The target is a PIG-L family deacetylase from Alphaproteobacteria: MRADAFLAAAEALPFADLDTLTGGRGLVVVAPHPDDESLGCGGLIAQACARGLPVRLVVVSDGVGSHPNSPSYPPARLRALREAETLAAAAVLGLSAEHVHFLGLPDRHVPAAGQAAEDAAEAIAATARACGAGSLFVTWGHDPHCDHAASAALAAMAVRRLGSVRLFTYPVWGWTLPAETEVGPPPRGIRLDVGRQLLTKTTAIAAHRSQTTSLIDDDPQGFRLDETMLARFARPFEIFLEAET

The starting design is a 65-residue minibinder: MDDYEEALKAFLRLFKEFMEIWEKVKSTGNFNEKSILTLEMYFYALIITFIKLIEELLKEEEEKQ

Modelled complex:
Amino acid sequence: MRADAFLAAAEALPFADLDTLTGGRGLVVVAPHPDDESLGCGGLIAQACARGLPVRLVVVSDGVGSHPNSPSYPPARLRALREAETLAAAAVLGLSAEHVHFLGLPDRHVPAAGQAAEDAAEAIAATARACGAGSLFVTWGHDPHCDHAASAALAAMAVRRLGSVRLFTYPVWGWTLPAETEVGPPPRGIRLDVGRQLLTKTTAIAAHRSQTTSLIDDDPQGFRLDETMLARFARPFEIFLEAET
Amino acid sequence: MDDYEEALKAFLRLFKEFMEIWEKVKSTGNFNEKSILTLEMYFYALIITFIKLIEELLKEEEEKQ
């Protein structure tokens, strides 16, 4: 199926509630980079936390690829900044710092196979066991970023270790795919109504200050979310695709 | 109707967590770069949450008039 048709169909998926996604159990959000959790899952996290469901966030990469040439934010400082932003964003969503786990894997080099991938998948699985997770959420495997696809593979490996946990995916960069890109069979999944959480979600996105402002202004190739991308994540719903079997 | 209620809850959560981090940093003396960045980012999140709360309250006042 072409990406344009797939994404249009995804925007028309039926609404379902939090219980459909979670089975009334805990959940784990897997974010390849700091901010992906707020962009794709900010409403989900806020709803689940408000319901008192156990929620965990696993941030896979160190995120230092966003500004690789900043003299004022060398890699160690940029990692510390992005971890701090993630903790603040999580707190906005209602997720306490002790439930946020940073794997610290290298940005653009998240492993999808081998021992490093097995260790990362086990860390995700252990997190899911610790909170009694019924479902995992990771970025869509067709997102046009290598770490998003790699993290989807890690989450699939974690699900195989767990056995009875559902896997959902959320698009982040998939909305930018060339229209003709082949992305598999038609989408299966749901939309979650997050209209009541939209102010909280957009505040959490804004708490990622390095990604939404000119805080880091000394890297001409530095990344910043533009208005078009921010608008896609300011909609009153979130899309959760069932993982292909 | 109660949009400011969610912003107020977020502000209170952020404030409580900010104070916990501050007391921990103060009690241990760990004023390293990571601790300072964490306090700065929580403070930034407090400010933007407060601004959004004020914006919602002002919007409701305009709608009454």
């Amino acid at each position: 199926m072409r990406a344009d048709a797939f994404l249009a169909a995804a925007e028309a998926l039926p609404f379902a509630d939090l219980d459909t996604l979670t089975g009334g159990r805990g959940l784990v959000v897997v974010a390849p980079h700091p901010d992906d959790e707020s962009l794709g899952c900010g409403g989900l996290i806020a709803q689940a936390c408000a319901r008192g469901l156990p929620v965990r966030l696993v941030v896979v990469s160190d995120g230092v690829g966003s500004h690789p040439n900043s003299p004022s934010y060398p890699p160690a400082r940029l990692r510390a900044l992005r971890e701090a932003e993630t903790l603040a964003a999580a707190a906005v969503l209602g997720l306490s710092a002790e439930h946020v786990h940073f794997l610290g894997l290298p940005d653009r080099h998240v492993p999808a196979a081998g021992q490093a991938a097995e260790d990362a998948a086990e860390a995700i699985a252990a997190t899911a066991r610790a909170c009694g997770a019924g479902s995992l959420f990771v970025t869509w495997g067709h997102d046009p970023h290598c770490d998003h696809a790699a993290s989807a593979a890690l989450a699939a490996m974690a699900v195989r270790r767990l056995g009875s946990v559902r896997l959902f995916t959320y698009p982040v960069w998939g909305w930018t795919l060339p229209a003709e890109t082949e992305v598999g069979p038609p989408p299966r999944g749901i939309r979650l109504d997050v209209g009541r959480q939209l102010l909280t979600k957009t505040t959490a996105i804004a708490a990622h200050r390095s990604q939404t402002t000119s805080l880091i202004d000394d890297d001409p190739q530095g990344f910043r979310l533009d208005e078009t991308m921010l608008a896609r994540f300011a909609r009153p719903f979130e899309i959760f695709l069932e993982a292909e079997t | 109707m109660d949009d400011y209620e969610e912003a107020l809850k977020a502000f209170l959560r952020l404030f409580k967590e900010f104070m916990e981090i501050w007391e921990k940093v103060k009690s241990t003396g760990n004023f390293n770069e990571k601790s300072i960045l964490t306090l700065e980012m929580y403070f930034y999140a407090l400010i933007i949450t407060f601004i959004k709360l004020i914006e919602e309250l002002l919007k409701e006042e305009e709608e009454k008039q």

The binder's two helices lie against a mostly helical site. One target stretch, Arg77 to Gly94, mixes charged residues with alanines, leucines and Val92. Another includes Leu199, Thr203, Ala206, Ala207 and Arg209. All structures and binding outcomes here are computed, not measured.

## Trial 1

Does changing the binder's lysine 52 to threonine enhance predicted binding?

Result: No, it is about the same. Threonine keeps lysine's contact with target Leu199 and gives up Thr203 at no apparent cost.

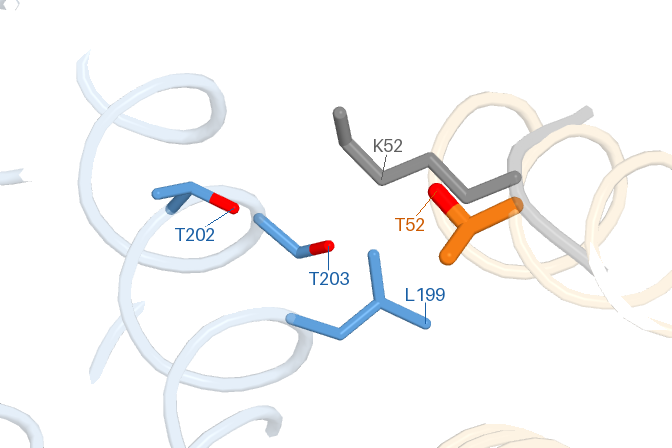
Lysine 52 (gray) to threonine (orange), with target Leu199, Thr202 and Thr203 in blue. The close-ups each come from a single predicted structure, whose polar contacts are dashed; the text follows the consensus of the predictions, so the two can differ.

## Trial 2

Does alanine 45 to leucine hurt modelled binding?

Result: Yes, severely. Alanine only grazes target Ala88, Val92 and Ala207, and with leucine the binder cannot be placed reliably. The gap is probably too narrow for it.

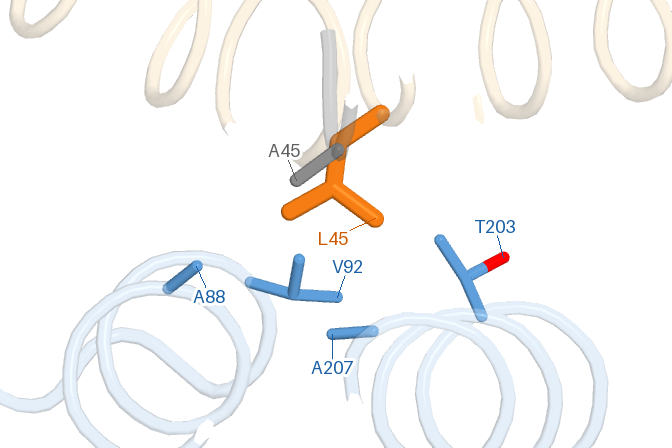
Alanine 45 to leucine, with target Ala88, Val92 and Ala207.

## Trial 3

Could arginine 13 to glutamate, glutamate 17 to histidine and leucine 37 to isoleucine tighten the predicted hold?

Result: No, it is far looser. Position 13 loses its hydrogen bonds to the target backbone at Ala91 and Val92, and binder Met41 leaves target Arg209. His17 meets target Ala91, while Ile37 keeps leucine's partners. The lost bonds may matter, but no edit is tested alone.

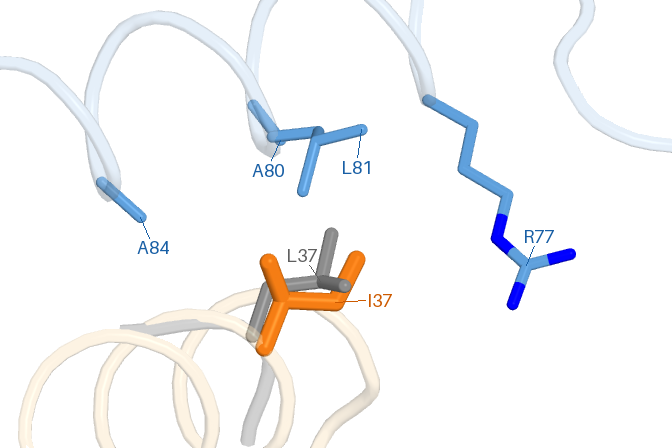
Leucine 37 to isoleucine, with target Ala80 and Leu81.

## Trial 4

With lysine 52 to aspartate, is computed binding stronger or weaker?

Result: Neither. Aspartate still touches target Leu199 and hydrogen-bonds to Thr203, so lysine's positive charge seems dispensable.

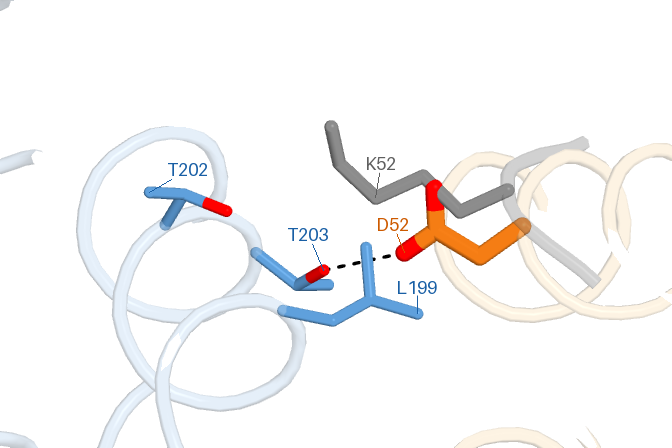
Lysine 52 to aspartate, with target Leu199 and Thr203.

## Trial 5

With arginine 13 to valine, methionine 41 to aspartate and isoleucine 48 to glutamate, is the design predicted to bind less well than the running best?

Result: Yes, far less well, and no dependable complex emerges. Met41 originally lies against target Leu81, Ala84, Glu85 and Arg209, and Ile48 against Thr203, Ala206 and Ala207. Burying acids there may be costly, as may losing Arg13's hydrogen bonds.

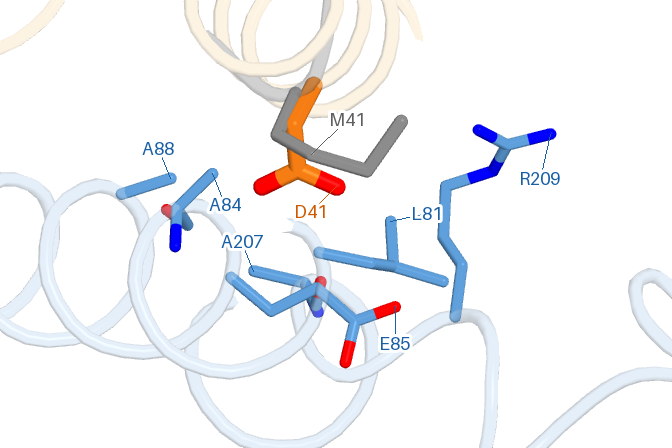
Methionine 41 to aspartate, with target Leu81, Ala84, Glu85 and Arg209.

## Trial 6

Does arginine 13 to asparagine enhance modelled binding?

Result: No, it is essentially unaltered. Asparagine keeps a hydrogen bond to the backbone of target Ala91, which apparently suffices without the Val92 and Gly94 contacts.

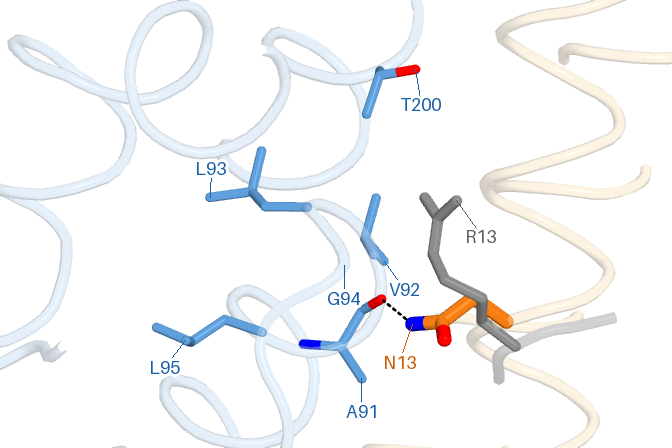
Arginine 13 to asparagine, with target Ala91, Val92 and Gly94.

## Trial 7

Does lysine 52 to leucine hurt predicted binding?

Result: Yes, binding suffers. Leucine touches target Leu199 and Thr203 just as lysine does, so the contacts leave the drop unexplained.

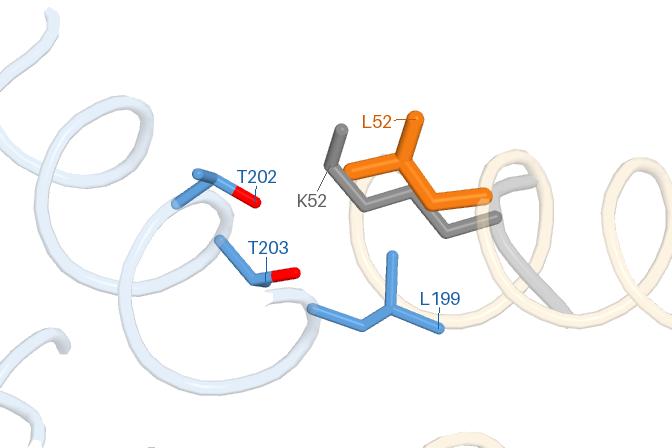
Lysine 52 to leucine, with target Leu199 and Thr203.

## Trial 8

Could threonine 49 to lysine give a tighter computed hold?

Result: No, a much looser one. Threonine just brushes target Val92 and Thr203, and the lysine variant finds no convincing placement. A long, charged side chain probably lacks room here.

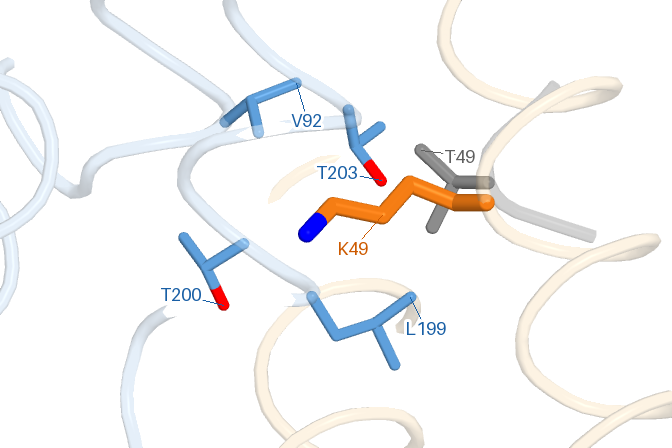
Threonine 49 to lysine, with target Val92 and Thr203.

## Trial 9

Does tyrosine 42 to valine make predicted binding stronger or weaker?

Result: Much weaker. Tyrosine covers target Leu87, Ala88 and Ala91 and hydrogen-bonds to the Leu87 backbone. Valine, short and without a hydroxyl, reaches only Ala88, which likely explains the loss.

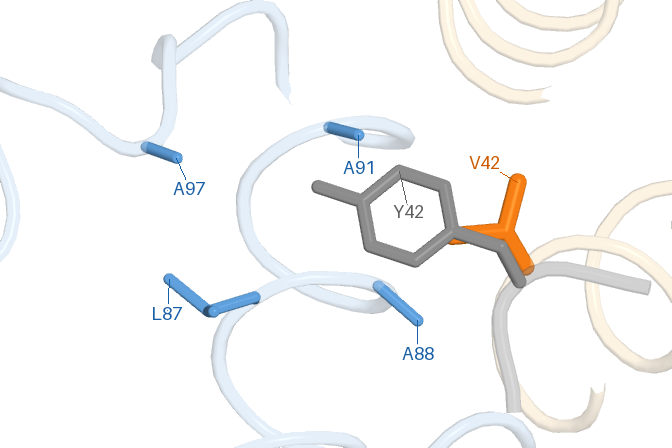
Tyrosine 42 to valine, with target Leu87, Ala88 and Ala91.

## Trial 10

With alanine 7 to leucine, is the design expected to bind less well than the running best?

Result: No, it binds better and replaces the starting design as the running best. Leucine keeps target Leu199 and reaches Thr203, plausibly filling spare space with nonpolar surface. Binder Asp3 and Ala10 also gain contacts, with target Leu199 and Val92 respectively.

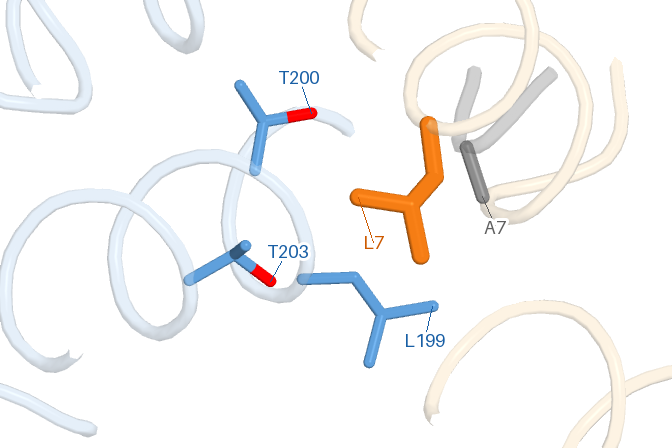
Alanine 7 to leucine, with target Leu199, Thr200 and Thr203.

## Trial 11

Does serine 27 to arginine enhance computed binding?

Result: No, it stays level. Neither side chain makes lasting contact with the target.

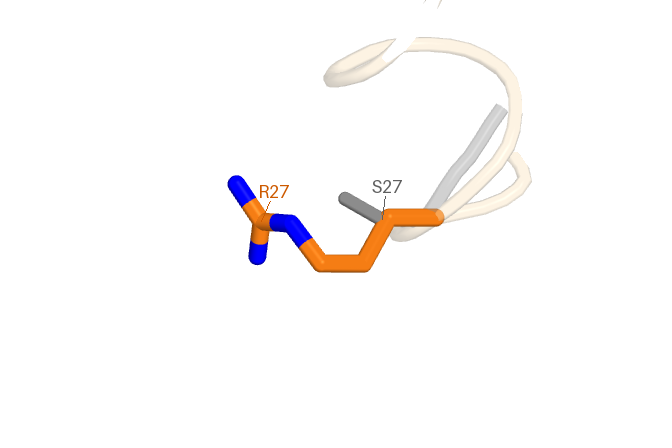
Serine 27 to arginine, with no target residue near enough to draw.

## Trial 12

Do aspartate 3 to glutamate, leucine 37 to tyrosine and tyrosine 42 to serine hurt predicted binding?

Result: Yes, it suffers. Glu3 adds target Arg196, and Tyr37 trades target Ala80 and Leu81 for Ala84 and Leu87, hydrogen-bonding to the Ala84 backbone. However, Ser42 loses all of tyrosine's contacts, and contacts along the first helix shift. Trial 9 makes position 42 the likeliest cause, though it is not isolated here.

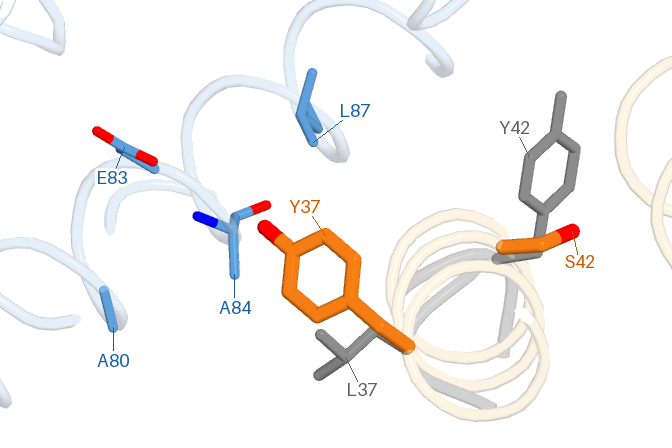
Leucine 37 to tyrosine and tyrosine 42 to serine, the old binder overlaid on the new pose, with target Ala84 and Leu87.

## Trial 13

Could leucine 37 to phenylalanine tighten the modelled hold?

Result: No, it stays similar. The ring keeps target Ala80 and Leu81 and adds Arg77, without evident benefit.

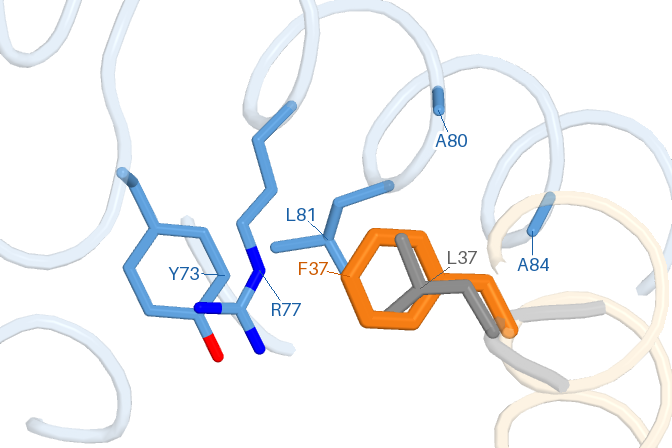
Leucine 37 to phenylalanine, with target Arg77, Ala80 and Leu81.

## Trial 14

With methionine 1 to leucine, is predicted binding stronger or weaker?

Result: About equal. The binder's tip loses target Arg196, and its Leu7 slips off target Thr203, so neither contact appears essential.

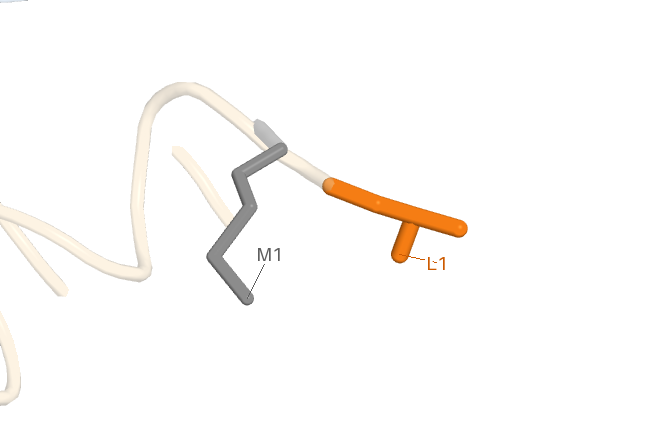
Methionine 1 to leucine, the old binder overlaid on the new pose, with no target residue near enough to draw.

## Trial 15

With aspartate 3 to glutamine, isoleucine 48 to leucine and glutamate 56 to valine, is the design expected to bind less well?

Result: No, just as well. Gln3 hydrogen-bonds to the backbone of target Leu199 and, like binder Glu6, meets Arg196. Meanwhile, Leu48 retains only target Ala206, and Val56 scarcely reaches Leu199. Gains and losses may cancel.

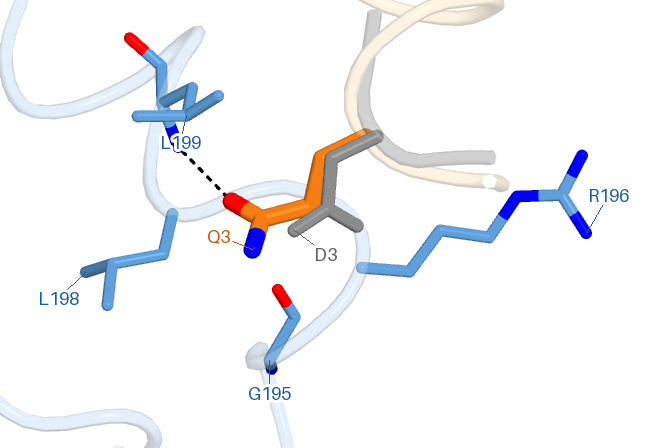
Aspartate 3 to glutamine, with target Arg196 and Leu199.

## Trial 16

Do aspartate 3 to glutamine, leucine 14 to valine and methionine 41 to serine enhance predicted binding?

Result: Yes, and all three join Leu7 in the running best. Gln3 adds target Gly195, Arg196 and a hydrogen bond to the Leu199 backbone. Val14 keeps target Ala91 and Val92, while the small Ser41 retains only Ala84. Binder Glu6 and Tyr44 gain target Arg196 and Ala207 respectively, and binder Lys34 loses its salt bridge to target Glu83. Glutamine can donate a hydrogen bond where aspartate cannot, and smaller neighbours may let the helices settle, but the credit cannot be divided.

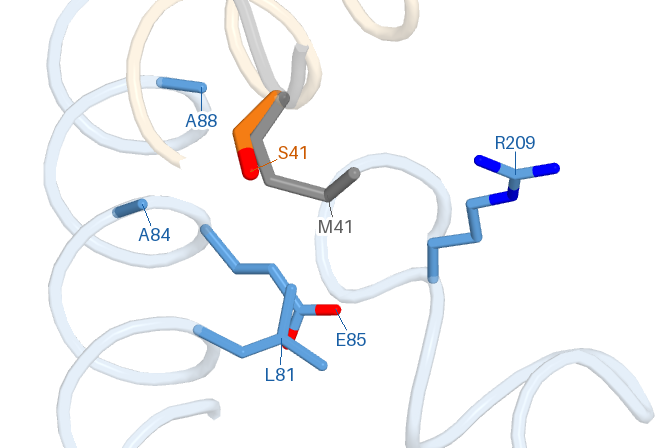
Methionine 41 to serine, with target Leu81, Ala84, Glu85 and Arg209.

## Trial 17

Do glutamine 3 to tyrosine, arginine 13 to glutamine and lysine 52 to tyrosine hurt modelled binding?

Result: No, they are essentially neutral and are not kept. Positions 3 and 13 lose their hydrogen bonds to the target backbone, though Tyr3 still touches Arg196 and Leu199, and Gln13 touches Ala91. Tyr52 adds target Thr203 and Ser41 adds Glu85, perhaps compensating.

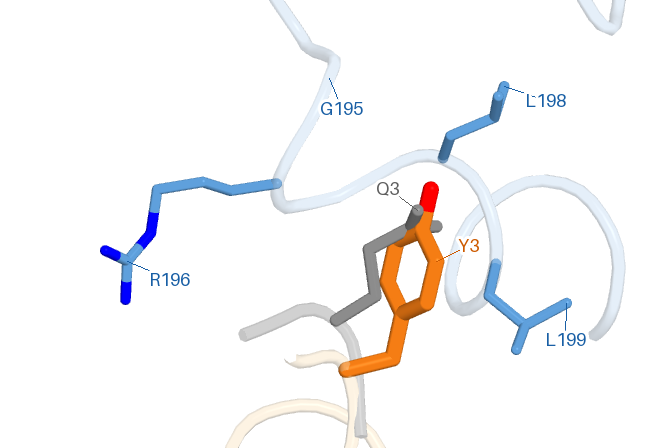
Glutamine 3 to tyrosine, with target Gly195, Arg196 and Leu199.

## What the target wants

The overall best, from trial 16, is predicted to bind far better than the start: MDQYEELLKAFLRVFKEFMEIWEKVKSTGNFNEKSILTLESYFYALIITFIKLIEELLKEEEEKQ

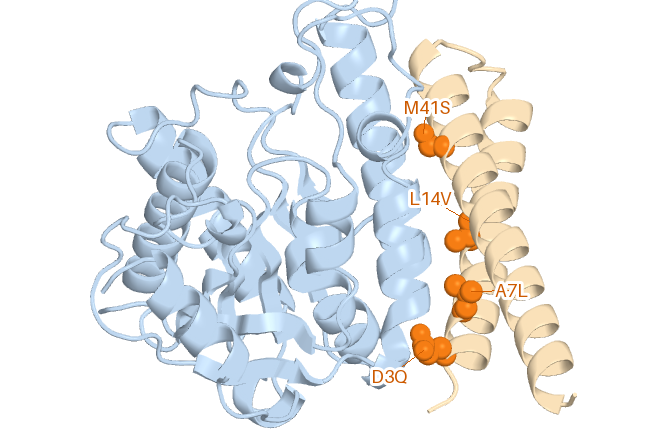
The final complex, with the target pale blue, the binder pale orange and the changed side chains (Gln3, Leu7, Val14, Ser41) as orange spheres.

On the binder's first helix, the predictions favor leucine over alanine at 7, against target Leu199. They also favor Gln3, bonded to that residue's backbone, when it comes with Val14 and Ser41. A hydrogen-bond donor such as arginine or asparagine suits position 13, and an aliphatic side chain at 14 covers target Ala91 and Val92. Binder Glu5 and Glu6 form salt bridges with target Arg196, as Glu33 does with Arg77, though no trial edits them.

On the second helix, the predictions favor tyrosine at 42, spanning target Leu87 to Ala91, and small residues at 45 and 49. Nonpolar side chains at 37 and 48 cover alanine-rich target surface. Position 52 accepts lysine, threonine or aspartate but fares worse with leucine. Above all, the predictions argue against shrinking Tyr42 or crowding positions 45 and 49 and, less certainly, against acids at 13, 41 and 48.